Mutational analysis of a minibinder against a halobacterial ArsR family regulator

The site on this target, an ArsR family transcriptional regulator from Halobacteria, posed a problem of mixed chemistry. Its largely helical surface set glutamates, aspartates and arginines among aromatic and small aliphatic side chains, so a binder had to cover nonpolar surface while accommodating charges of both signs. All structures and outcomes below came from prediction, and no affinity was measured.

Target sequence: MDSEERVRAVTETLTEPRDASWAAEQAKVDYKTARKYLEKFVADGRLRTVENDRTTRYYPNPRRQFFAELENLAATHTKAELTDELIAMSERIEAWQETYEVADAGELRTTLDESLSVEKRRERERVVDDWEYTERVRTLVRHAIRLYDDLERFAATNSPAAVGAGGDG

Starting binder, 66 residues in three helices: SLFEEARRVLERLRRIAGRTGDDQYVYLELRLARAVARLRRARDAGDDDEAERAEFAVEVIVRDFR

Each design was made from, and compared with, the best binder so far, called the incumbent. All mutations were in the binder.

Design 1. E29A shortened a helix 2 glutamate that hydrogen-bonded to target Y133. The mutation was predicted to strengthen binding and was carried forward. A29 lay against Y133, as did binder A17, and binder L30 reached target V137. Removing a charged group probably let nonpolar surface close around the tyrosine ring.

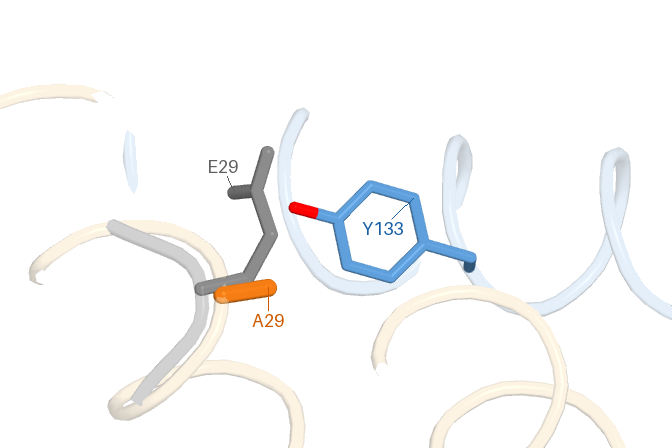
E29A beside target Y133, with the old side chain in gray, the new one in orange and target residues in blue. Here and below, any dashes link polar atoms that lie close in one sampled model; the description keeps to bonds found in a majority of the models.

Design 2. R19P replaced a helix 1 arginine that grazed target D129, and I61V trimmed a helix 3 contact with target T13. Predicted binding was weaker than the incumbent's. P19 made only glancing contacts and V61 stayed on T13. The binder backbone gained hydrogen bonds to target R136, while binder R63 lost one to target Q26. Proline may have disturbed the helix, although this pair could not establish that.

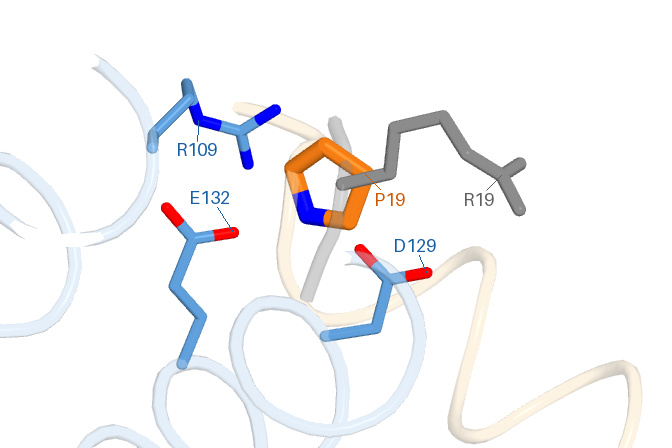
R19P near target R109, D129 and E132.

Design 3. R19P was tested alone, again removing the arginine near target D129. Against the incumbent, it lost on predicted binding. P19 rested on D129, and backbone hydrogen bonds to target R136 again appeared. Proline thus sufficed for a loss, perhaps by straining helix 1 or by removing a positive charge beside an acidic patch.

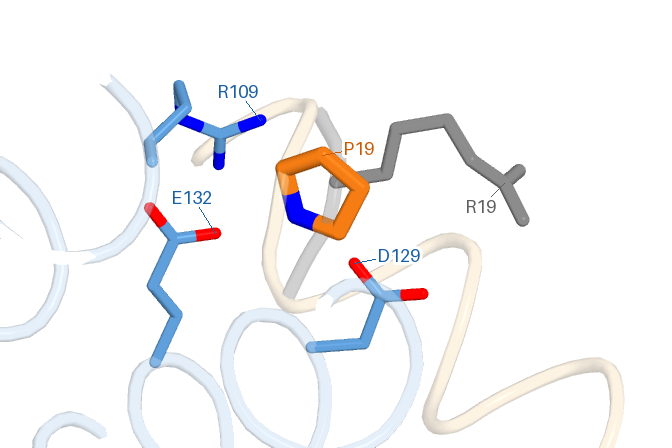
R19P, made alone, near target R109, D129 and E132.

Design 4. R14Q and R15S replaced helix 1 arginines that lay against target Y133 and the like-charged target R126, respectively. The variant was expected to bind about as strongly as the incumbent, which was retained. Q14 kept the tyrosine contact, and S15 hydrogen-bonded to target D129. Relieving the apparent repulsion brought no net benefit in this pair.

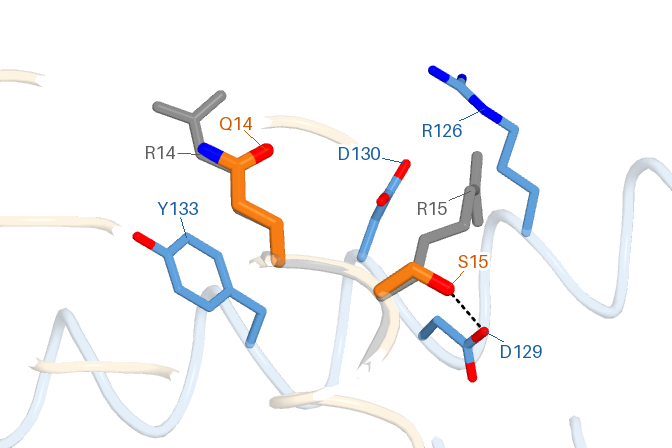
R14Q and R15S with target R126, D129, D130 and Y133.

Design 5. R31K altered a helix 2 residue salt-bridged to target E12 and E69, and A57F enlarged a helix 3 residue with no steady target contact. Computed affinity was higher, and both mutations were carried forward. K31 gave up the salt bridges but hydrogen-bonded to the E12 backbone and touched E69. F57 covered target A9, E12 and T13, and binder D64 gained a salt bridge to target R18. Burial under the new ring was a plausible cause, but neither mutation was isolated.

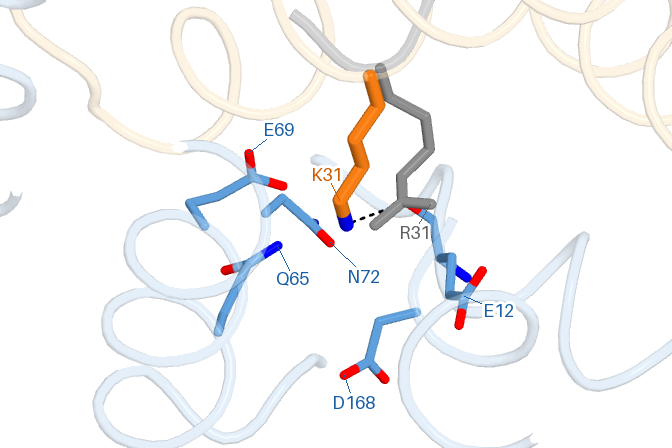
R31K among target E12, Q65, E69 and N72.

Design 6. R14E reversed the charge of the arginine resting on target Y133. The mutation left predicted binding essentially as it was and was not kept. E14 touched the same ring, suggesting that the contact depended on the side chain's carbon stem more than its charge.

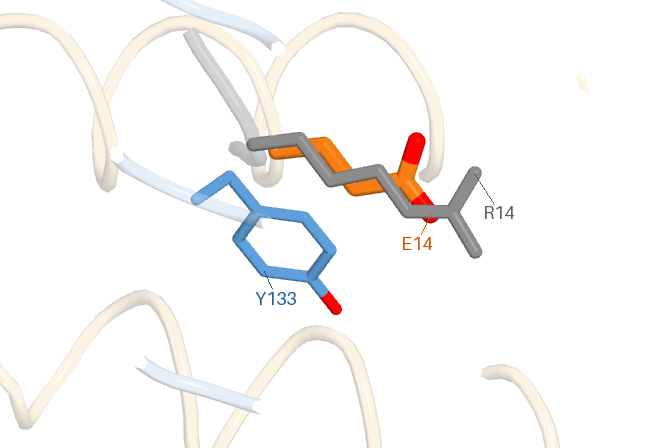
R14E beside target Y133.

Design 7. R14K changed that Y133 contact again, and Y27F removed the hydroxyl from a helix 2 ring set against target Q65, E69 and L140. Modelled binding was equivalent, so the incumbent stayed. Both residues preserved their contacts, and F27 also reached target F66. The hydroxyl appeared dispensable.

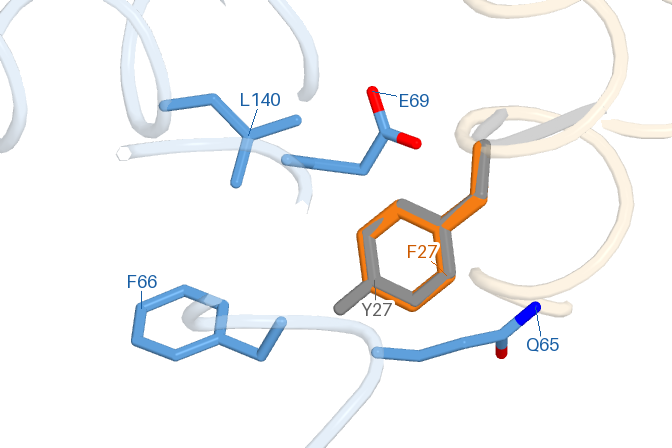
Y27F among target Q65, F66, E69 and L140.

Design 8. R14I put a branched side chain at the contact with target Y133, and F57L replaced the ring covering target A9, E12 and T13. The incumbent was predicted to win on binding. I14 still touched Y133, but L57 reached only A9, and binder K31 traded its hydrogen bond to the E12 backbone for a salt bridge to target E69. Since position 14 had tolerated varied replacements, reduced coverage at 57 was the likelier cause.

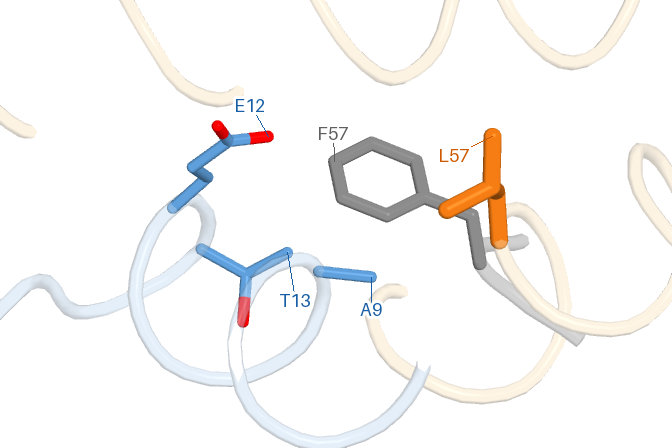
F57L beside target A9, E12 and T13.

Design 9. Y25N in helix 2 and F65H in helix 3 replaced rings that respectively rested on and brushed target T15. In the model, this variant bound about as strongly, and it was not adopted. Both new residues only skimmed T15, while binder D64 met target W22 and binder L30 met target V137. Neither original ring seemed essential.

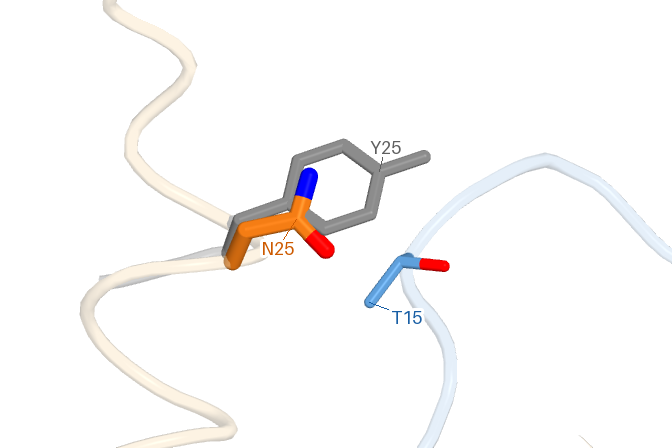
Y25N beside target T15.

Design 10. D23L removed a salt bridge to target R136, and V26T added a hydroxyl to a helix 2 residue touching target Y133 and R136. Expected affinity was similar, leaving the incumbent in place. L23 hardly reached R136, and T26 kept only Y133. The backbone hydrogen bond to R136 moved from binder G21 to A17, which may have helped to compensate.

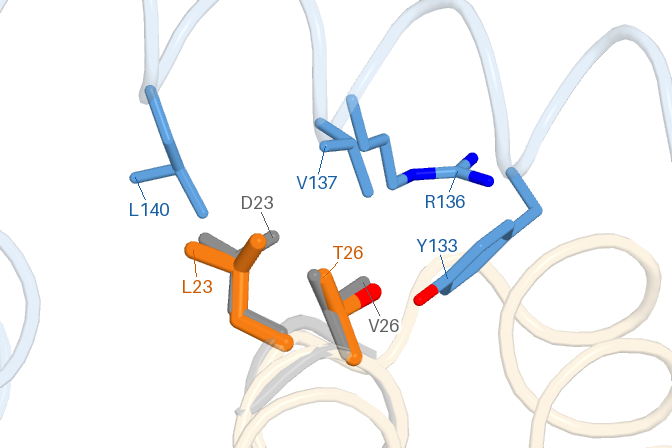
D23L and V26T with target Y133, R136, V137 and L140.

Design 11. G18E added a side chain where helix 1 passed close to target R109, D129, E132 and Y133, and Y27F again altered the ring on target Q65, E69 and L140. The pair weakened predicted binding. F27 behaved as in design 7. E18 formed a salt bridge to R109 but pressed against the acidic D129 and E132, and binder A17 left Y133. Repulsion or crowding at position 18 was the more probable explanation.

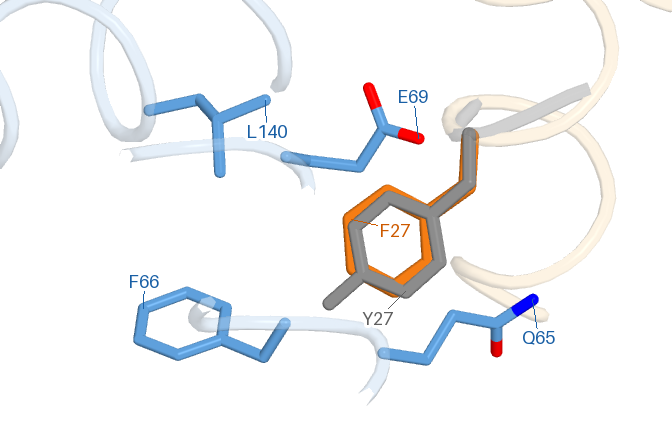
Y27F with target Q65, F66, E69 and L140.

Design 12. G18R placed a positive charge at the same close approach, and R34S removed a helix 2 arginine that paired with target E69 and touched target N72. Relative to the incumbent, modelled binding was weaker. Binder R18 formed a salt bridge to target D130 and touched target Y133, which binder A29 no longer reached. S34 hydrogen-bonded to target T76. Bulk at 18, loss of the E69 pairing, or both could have been responsible.

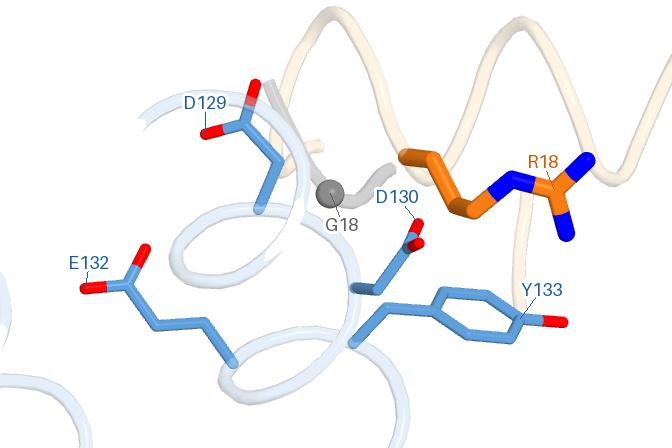
G18R among target D129, D130, E132 and Y133.

Design 13. D22N neutralized a loop residue at the fringe of target T15 and R136. It tied with the incumbent on predicted binding and was set aside. N22 made no steady target contact, consistent with a peripheral position.

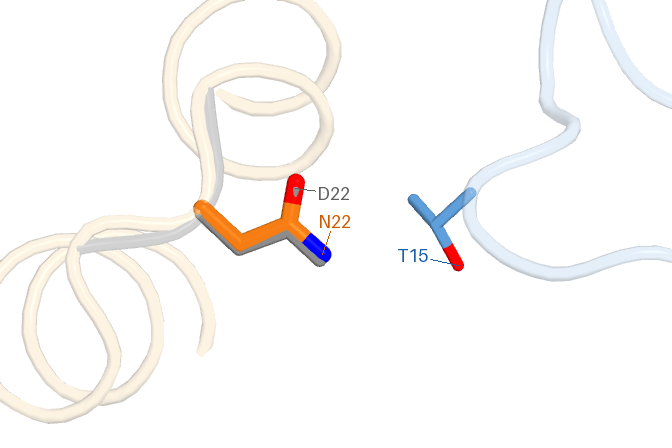
D22N near target T15.

Design 14. F56P and F57D replaced adjacent helix 3 rings, the first covering target M1, R6, A9 and V10 and the second target A9, E12 and T13. The variant was predicted to bind far less strongly. Neither new residue held a target contact, and binder L28, K31 and R53 also lost interactions. The pair probably dismantled a hydrophobic anchor, with proline distorting the helix and aspartate poorly suited to the neighborhood of E12.

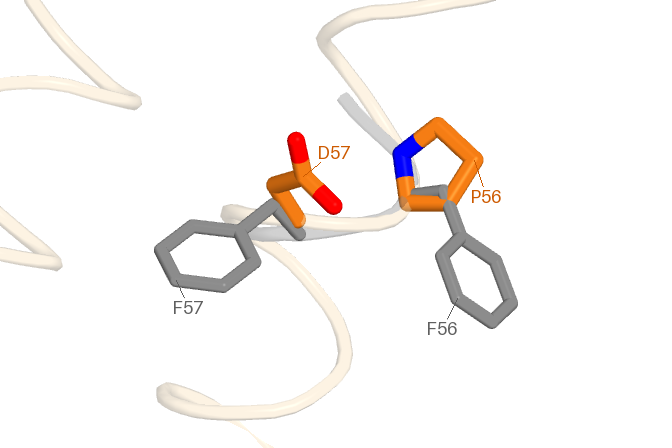
F56P and F57D, with the old binder laid onto the new pose and no target residue close enough to be drawn.

Design 15. R63N replaced a helix 3 arginine that hydrogen-bonded to the backbone of target Q26 and lay near the positive target K28. Computed affinity was similar, and the incumbent stood. N63 had no lasting target contact, so the lost bond and the relieved repulsion may have offset each other.

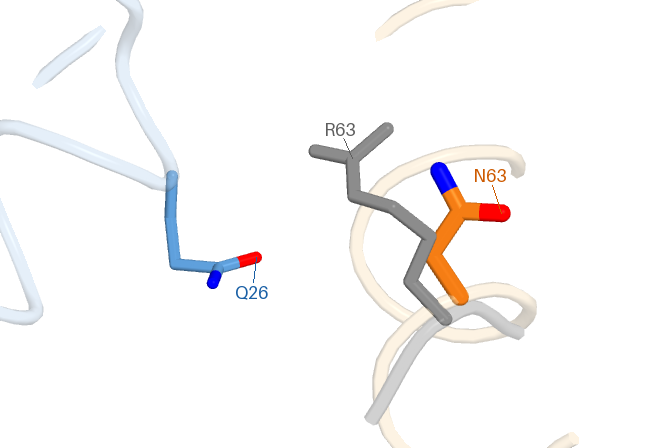
R63N near target Q26.

Design 16. G18H put a ring at the glycine near target E132 and Y133, and Q24H replaced a helix 2 residue that touched target T15 and hydrogen-bonded to target Q65. Predicted binding was greatly weakened. H24 preserved both interactions. H18 lay against E132, while binder A17 lost Y133 and binder F56 lost target V10. Every replacement of G18 had now accompanied the loss of an alanine contact with Y133, suggesting crowding, although none was tested alone.

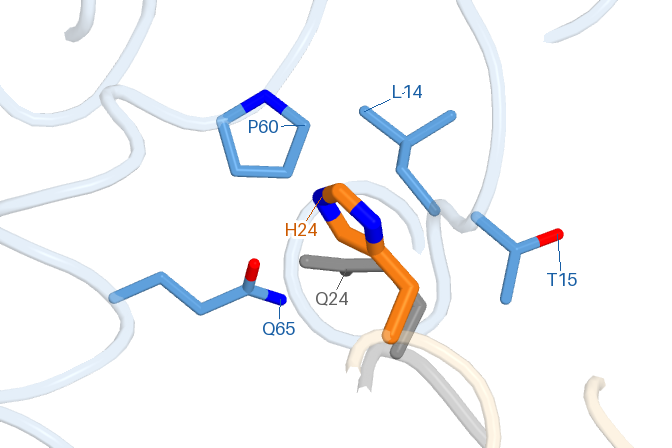
Q24H among target L14, T15, P60 and Q65.

Design 17. G21S altered a loop glycine whose backbone hydrogen-bonded to target R136. Modelled binding was equivalent, and the mutation was not retained. S21 scarcely touched R136, but the backbones of binder A17, T20 and D22 bonded to it instead, apparently compensating.

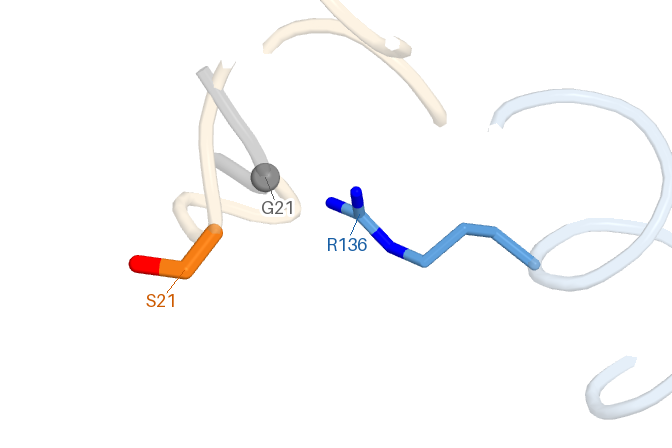
G21S beside target R136.

Design 18. I61V shortened the helix 3 contact with target T13, and D64N neutralized the aspartate salt-bridged to target R18. Against the incumbent, the pair won on predicted binding and was adopted. V61 remained on T13, and N64 hydrogen-bonded to target Q26. A neutral amide may have suited this edge better, but the contacts did not clearly explain the gain, and neither mutation was isolated.

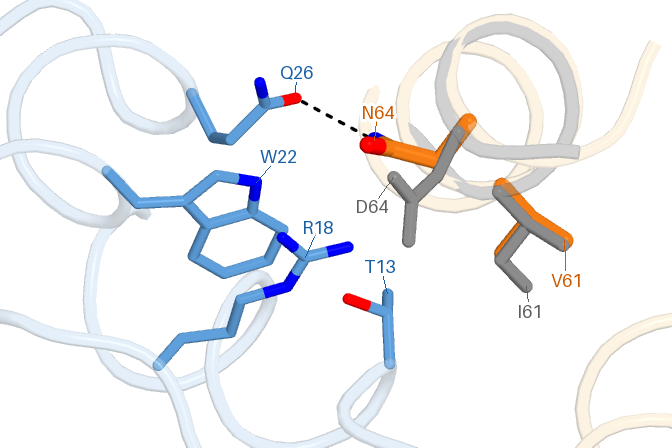
I61V and D64N with target T13, R18, W22 and Q26.

Design 18 was the best overall, combining E29A, R31K, A57F, I61V and D64N. Its modelled interface was confident, and its predicted binding was far better than that of the starting binder.

Final sequence: SLFEEARRVLERLRRIAGRTGDDQYVYLALKLARAVARLRRARDAGDDDEAERAEFFVEVVVRNFR

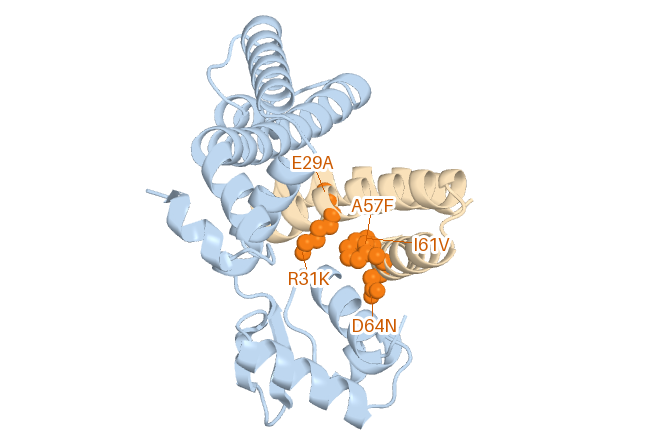
The final complex, with the target in pale blue, the binder in pale orange and side chains that differ from the start as orange spheres.

The predictions favored close nonpolar contact in two regions. On the target's first helix, they favored large rings at binder positions 56 and 57, supported by aliphatic residues at 28, 60 and 61 around target T13. At target Y133, they favored alanine over glutamate at binder position 29, with A17 alongside and glycine retained at 18. Between these regions, binder position 27 accommodated tyrosine or phenylalanine against target L140.

The best design also kept binder K31 and R34 beside target E69, Q24 bonded to target Q65, and N64 bonded to target Q26, although their individual contributions remained unresolved. Binder positions 14, 15, 21 to 23, 25, 63 and 65 tolerated the replacements tried. The predictions argued against proline at 19 and, from paired mutations only, against bulky side chains at 18 and removal of the rings at 56 and 57. A new salt bridge was not by itself a sign of better predicted binding.